Biochemist: The target is a bacterial glutathione S-transferase domain-containing protein: MILYDANAPGPNPTTVRLFAHERGGLEFDVVTIDLVGLENRKRRYLTDVNARGEVPALRLDDGSVVTEITAICGYFDEVAQGGRPLFGETPQERAVIHMWTRRAYLEAVLPFVNYWRGGEAAENAYRGHRILQPEARRSNRLLAERGLNQFDEDLAGGTYLAGREATMADILLYAFMATVIEGEGINWLNVPQRPNVAAWYKRMAAREASKKMLASLPAHFQN

The starting nanobody, numbered sequentially along the chain, is: QVQLQESGGGLVQAGDSLRLSCTTSGSISSFFIMGWFRQAPGEEREFGASISNTGLKYYADSVKGRFTISRDNAKNTVYLQMNSLKAEDTAVYYCAALNDFFGLPTEGSIYWGQGTQVTVSS

In silico complex, binder last:
Amino acid sequence: MILYDANAPGPNPTTVRLFAHERGGLEFDVVTIDLVGLENRKRRYLTDVNARGEVPALRLDDGSVVTEITAICGYFDEVAQGGRPLFGETPQERAVIHMWTRRAYLEAVLPFVNYWRGGEAAENAYRGHRILQPEARRSNRLLAERGLNQFDEDLAGGTYLAGREATMADILLYAFMATVIEGEGINWLNVPQRPNVAAWYKRMAAREASKKMLASLPAHFQN
Amino acid sequence: QVQLQESGGGLVQAGDSLRLSCTTSGSISSFFIMGWFRQAPGEEREFGASISNTGLKYYADSVKGRFTISRDNAKNTVYLQMNSLKAEDTAVYYCAALNDFFGLPTEGSIYWGQGTQVTVSS
Repeated sequence: MILYDANAPGPNPTTVRLFAHERGGLEFDVVTIDLVGLENRKRRYLTDVNARGEVPALRLDDGSVVTEITAICGYFDEVAQGGRPLFGETPQERAVIHMWTRRAYLEAVLPFVNYWRGGEAAENAYRGHRILQPEARRSNRLLAERGLNQFDEDLAGGTYLAGREATMADILLYAFMATVIEGEGINWLNVPQRPNVAAWYKRMAAREASKKMLASLPAHFQN
Repeated sequence: QVQLQESGGGLVQAGDSLRLSCTTSGSISSFFIMGWFRQAPGEEREFGASISNTGLKYYADSVKGRFTISRDNAKNTVYLQMNSLKAEDTAVYYCAALNDFFGLPTEGSIYWGQGTQVTVSS
């Protein structure tokens, strides 16, 4: 299988890279797409890999292509040899981890992504390419803050979103928060007023996989 | 709004070194990626190197090991140190700044400099 990775530290490729480093037991080839030079918008990528022009993408051994970072990570979790499954082993574990992964996305990640997309930089970047919602920028910040306040309560006395071990939910939330804070300076995502989220963020940052997540993967990945 | 100014190009011999500079009119810490591209006559512009706002570096295979990108935020400047230059490195070198963080850049995501000529004679 072939992962189409990026030459940039954006949150979507970073989530898949973080997952691969965390999961272990994976082996795949990597093609690094030049996002800075707009390779994802060229006919070759659009016709041969992903008509939506999005990165990352995973080409399976049968030639089909899977997109969506959670779907790519789900496939990695199924095919990995050894290690600990990050989507859960039992039906109960899978249900809880899916619940937390959806909460992380719907209640925090999507709102703060839409907050950014309501700013002047996004208007310049996406004019004519996306429908933007600048009028919803403040509302999206409020939604993201409410979600993080709730996660602060949920993490009280705990370690990770779904329990004692890091899972896909933690990987998703951390990869997006870390890259957005570092890349865009959106510092209100991690504030001392949410001490349990701040402690969780430090725990995630200290993990060995997190130290590798921003760099492009080698042309052949194995761990 | 943002202006990028390249400098340091010129004529050199194969095996020589050259250092390119790119200065921005604003703070480079506000761009999460800055980079160097090059365009030889009759060819498409190609990626050379980039550096993130946190110092992560990316290189095209053709320059890896020979070129080093760096940034100085206090001077609002990005550098490209080019060592062991070859005739095939002859091109106009462009500085670029990328403001699209979420991984779907468009032409509107990129600010380009005017370019500086590098000529490597054998």

Structural biologist: Every effect here is judged from the interface of a computationally predicted structure, not measured.

Biochemist: What do T54N and N99F do together in the nanobody?

Structural biologist: The prediction is essentially unchanged, so the starting design remains the reference. In CDR3, F99 rests on target A121, which asparagine only grazed, while in CDR2, N54 loosens threonine's contact with target E182. A gain and a loss may cancel.

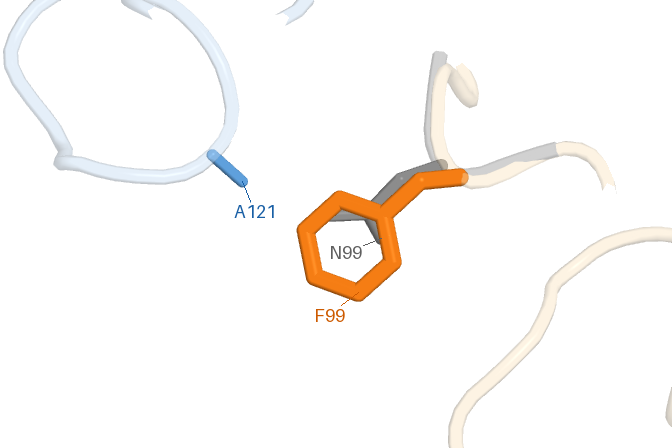
N99F beside target A121, with the old side chain gray, the new one orange and target residues blue. Throughout, dashed lines are the polar contacts of just the one model drawn; only those that persist from model to model count as bonds in the text.

Biochemist: What about F101N, in CDR3?

Structural biologist: It ranks worse, with no reliable placement on the target. The phenylalanine lies against target P11, T179, V180, G183 and E184, and a small polar amide probably cannot cover that partly nonpolar patch.

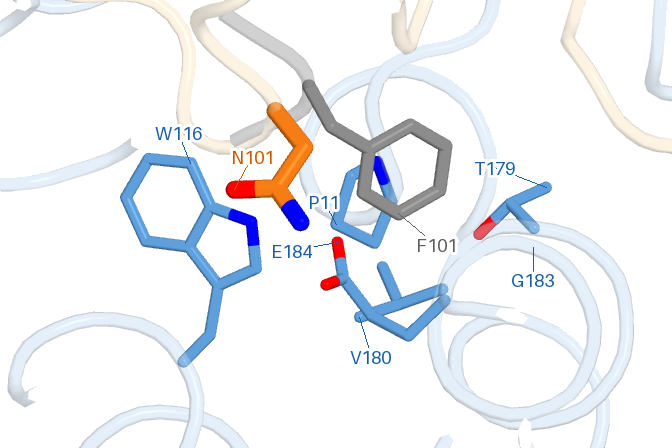
F101N with target P11, W116, T179, V180, G183 and E184.

Biochemist: And L56V, in CDR2?

Structural biologist: It ranks about level and is not kept. Leucine contacts target L214, which the shorter valine hardly reaches, while binder S52 picks up target P9. The L214 contact here seems to matter little.

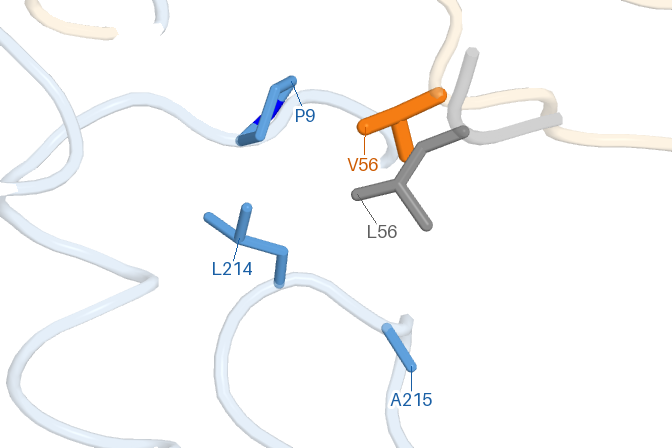
L56V with target P9, L214 and A215.

Biochemist: How does Y58R with F102Y fare?

Structural biologist: Predicted affinity is far lower, and the pose is uncertain. In the reference, CDR2's Y58 lies on target N7, A8 and P9 and hydrogen-bonds to the backbone of target L214. CDR3's F102 sits among target P11, V113, W116 and V180. Either substitution could be responsible.

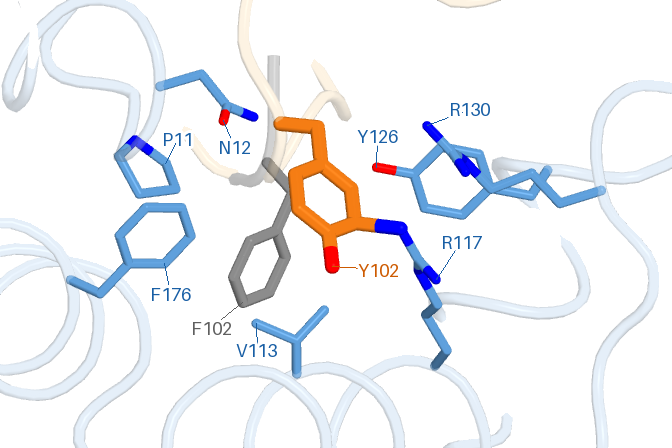
F102Y with target P11, N12, V113, R117, Y126, R130 and F176.

Biochemist: And F102Y alone?

Structural biologist: It comes out behind in the prediction, again without a dependable pose. The added hydroxyl may be hard to bury among those hydrophobic neighbors. The pair fell further, suggesting that Y58R has its own cost.

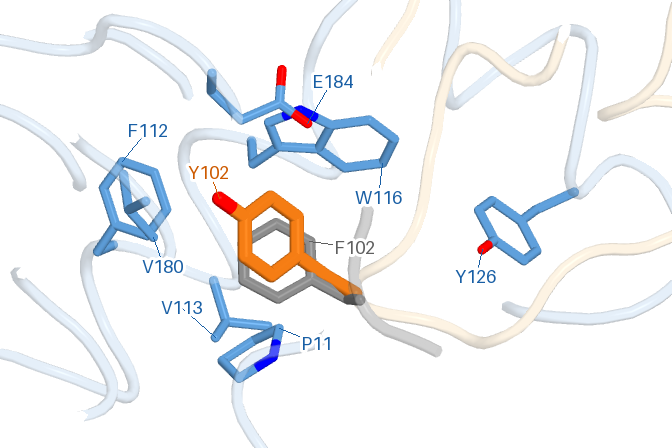
F102Y with target P11, F112, V113, W116, Y126, V180 and E184.

Biochemist: What happens with L104Q and S109R, both in CDR3?

Structural biologist: This candidate is less likely to bind, by the model, which cannot place it confidently. L104 contacts target E54 and Y126, and its backbone hydrogen-bonds to target R41; S109 just brushes target A125. I cannot separate the two effects.

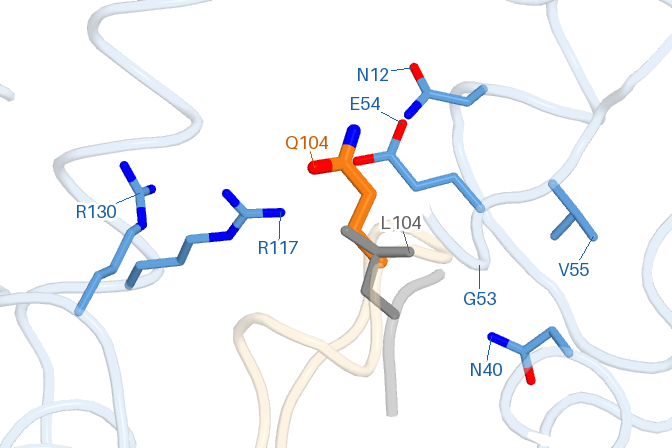
L104Q with target N12, N40, G53, E54, V55, R117 and R130.

Biochemist: What about G103M with P105Y?

Structural biologist: They rank worse, with no trustworthy pose. In the reference's CDR3, G103 skims target L35 and N40, while P105 nestles against target L35 and L38 and makes a backbone hydrogen bond to target R41. Glycine allows unusual backbone angles and proline restricts them, so replacing both may reshape the loop.

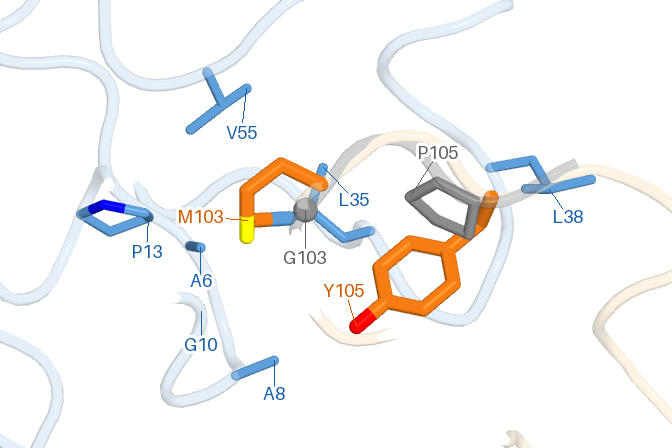
P105Y and G103M with target A6, A8, G10, P13, L35, L38 and V55.

Biochemist: And G103W with P105D?

Structural biologist: Predicted affinity is lower, and the placement is again unresolved. Tryptophan may crowd the loop, and aspartate is a poor partner for the target's leucines, but neither substitution is isolated.

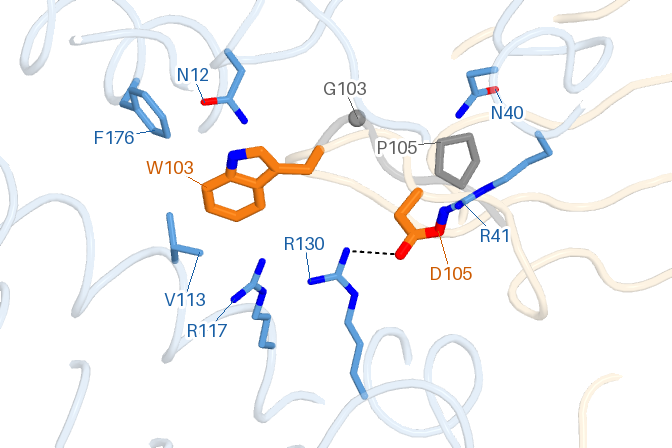
P105D and G103W with target N12, N40, R41, V113, R117, R130 and F176.

Biochemist: What does S109Y do?

Structural biologist: The candidate is predicted to bind more weakly and has no convincing pose. Serine's faint contact with target A125 explains little, though there may be no room for a large side chain, which would also fit the candidate carrying S109R.

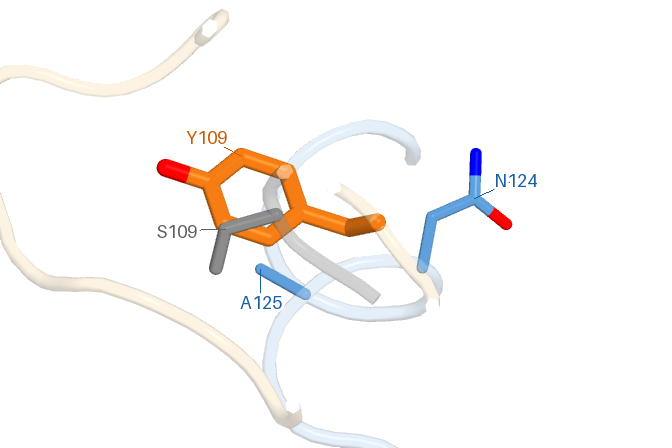
S109Y near target N124 and A125, with the variant laid onto the reference pose.

Biochemist: How about Y58G with S109I?

Structural biologist: That ranks far worse, without a reliable pose. Glycine removes the ring that lies on target N7, A8 and P9, and isoleucine adds bulk near target A125. Both could contribute.

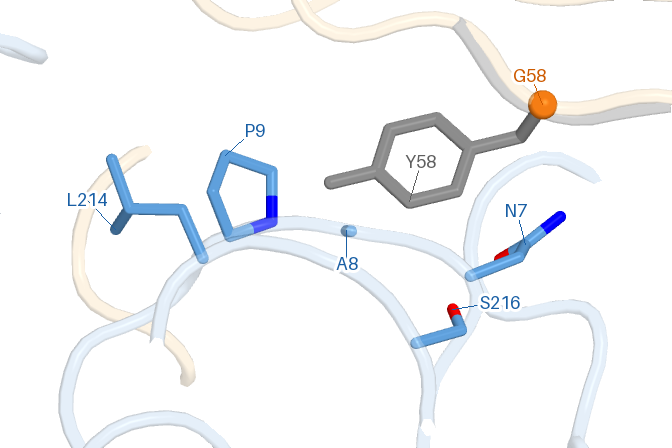
Y58G with target N7, A8, P9, L214 and S216, with the variant laid onto the reference pose.

Biochemist: What does L104S do?

Structural biologist: Predicted affinity is higher, and this becomes the reference. Serine gives up leucine's contact with target Y126, keeps the E54 contact and the backbone bond to R41, and adds hydrogen bonds to target R41 and R130. A small hydroxyl group seems to suit these charged surroundings; the longer glutamine, paired with S109R, showed no such benefit. Nearby, binder F102 gains a backbone hydrogen bond to target N12, though binder F101 and F102 lose target T179 and V180, respectively.

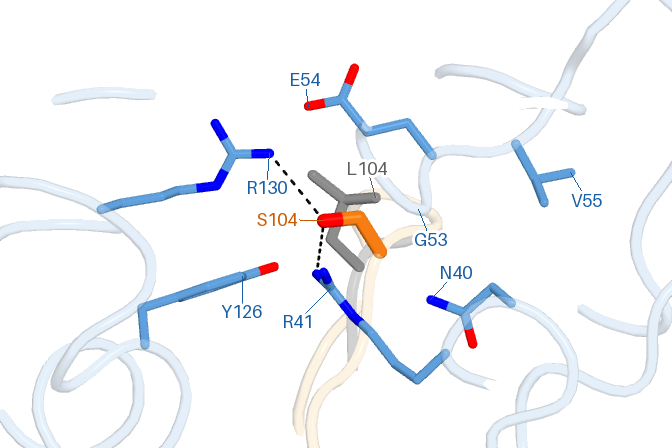
L104S with target N40, R41, G53, E54, V55, Y126 and R130.

Biochemist: And I33L with P105R?

Structural biologist: The pair comes out far behind in the prediction, with the pose in doubt. CDR1's I33 contacts target A8 and V36, while P105 now fits against target L35, L38 and N40, with backbone hydrogen bonds to N40 and R41. Losing proline's shape is a plausible cause, but leucine's different branching may matter too.

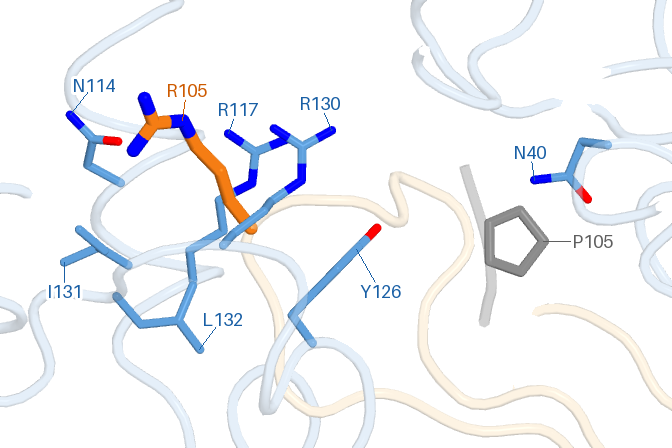
P105R with target N40, N114, R117, Y126, R130, I131 and L132, with the variant laid onto the reference pose.

Biochemist: What about G108S and I110V, late in CDR3?

Structural biologist: Together they rank better, and both enter the reference. S108 only grazes target N124, A125 and R127, and V110 retains isoleucine's contact with target L38. Binder S109 gains a hydrogen bond to the backbone of target A125, and binder F101 gains target T179 and G183, while binder E107 leaves L38. The benefit may be indirect, through how the loop settles.

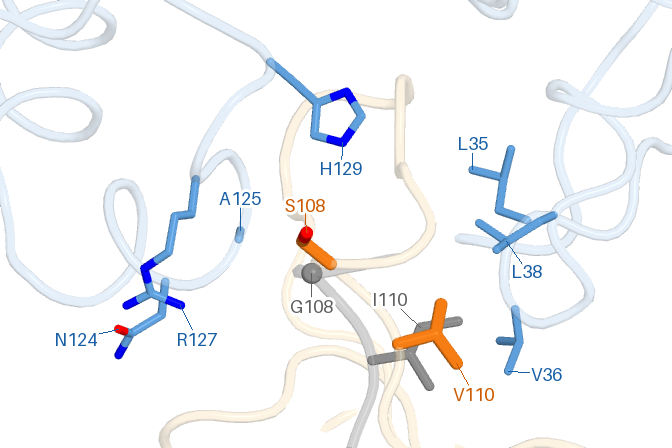
I110V and G108S with target L35, V36, L38, N124, A125, R127 and H129.

Biochemist: How does Y58F fare?

Structural biologist: It is predicted to bind more weakly. Tyrosine now contacts target N7, A8 and S216, whereas phenylalanine keeps only N7, and binder F101 slips off target G183. The hydroxyl may help position the binder, although it makes no hydrogen bond to the target in this reference.

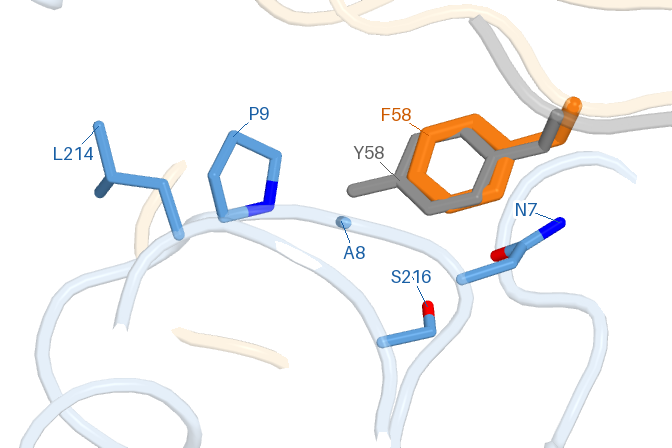
Y58F with target N7, A8, P9, L214 and S216.

Biochemist: And Y58F together with F101P?

Structural biologist: That ranks worse too. Here F58 touches target N7, A8 and P9, but still misses S216. Where F101 spans target P11, W116, T179, V180, G183 and E184, proline reaches only W116. That loss probably hurts, although Y58F is already unfavorable alone.

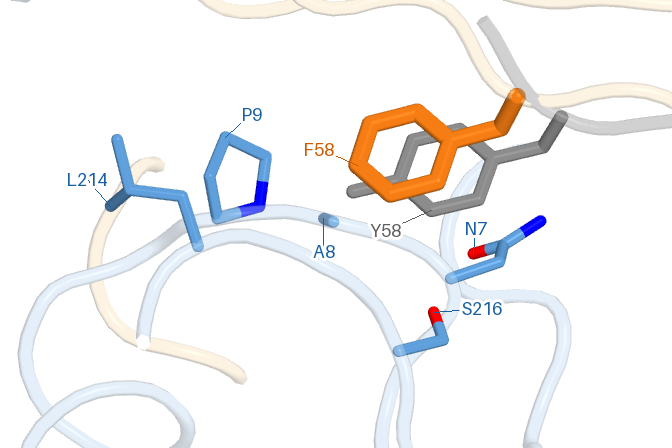
Y58F with target N7, A8, P9, L214 and S216.

Biochemist: What do T54F and D100E do?

Structural biologist: The candidate comes out ahead in the prediction and becomes the reference. Threonine contacted just target E182, whereas F54 also covers target P9, T179, G183 and L214. In CDR3, E100 keeps aspartate's hydrogen bond to target Y126 and lies against both it and A125. Binder S104 and P105 lose their backbone bonds to target R41. The broader packing may outweigh that, but neither substitution can take sole credit.

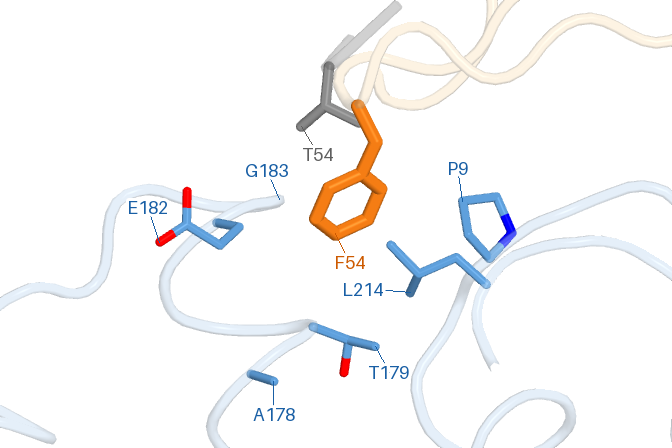
T54F with target P9, A178, T179, E182, G183 and L214.

Biochemist: And Y58F with T106I?

Structural biologist: Predicted affinity is far lower, and no pose is convincing. Y58 contacts target N7 in the reference, while CDR3's T106 hydrogen-bonds to the backbone of target A125 and rests on target H129. Isoleucine lacks threonine's hydroxyl, which may compound the cost seen earlier for Y58F.

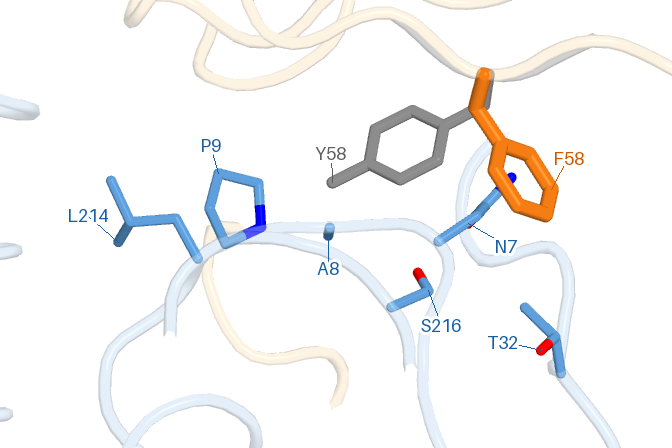
Y58F with target N7, A8, P9, T32, L214 and S216, with the variant laid onto the reference pose.

Biochemist: Which design is best overall?

Structural biologist: The one carrying T54F, D100E, L104S, G108S and I110V. It is predicted to bind far more tightly than the start, with a confidently modelled interface. Its sequence is: QVQLQESGGGLVQAGDSLRLSCTTSGSISSFFIMGWFRQAPGEEREFGASISNFGLKYYADSVKGRFTISRDNAKNTVYLQMNSLKAEDTAVYYCAALNEFFGSPTESSVYWGQGTQVTVSS

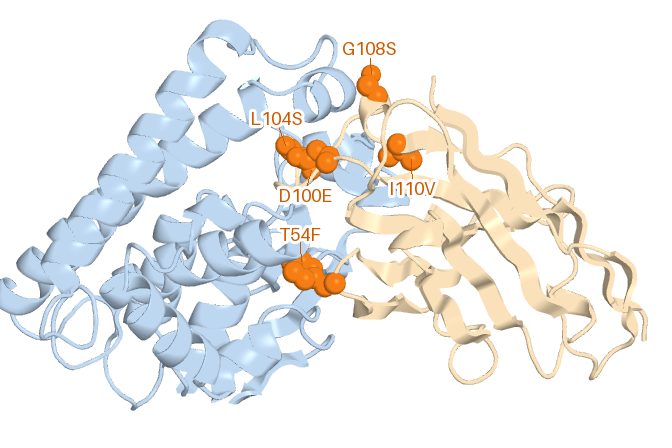
The final complex, with the target pale blue, the binder pale orange and side chains that differ from the start as orange spheres.

Biochemist: So what does this target want from a binder?

Structural biologist: The predictions favor an interface led by CDR3, with phenylalanines at binder 101 and 102 against the hydrophobic surface around target P11, V113, W116 and V180. They favor a small polar residue at binder 104, near target R130, and serine at 109, by target A125. In CDR2, they favor tyrosine at 58, beside target N7.

With less certainty, because the substitutions came in pairs, they favor phenylalanine at binder 54, glutamate at 100, serine at 108 and valine at 110, along with keeping I33, G103, P105 and T106. They argue against losing the ring at binder 101, adding a hydroxyl at 102, removing the one at 58, or putting bulk at 109.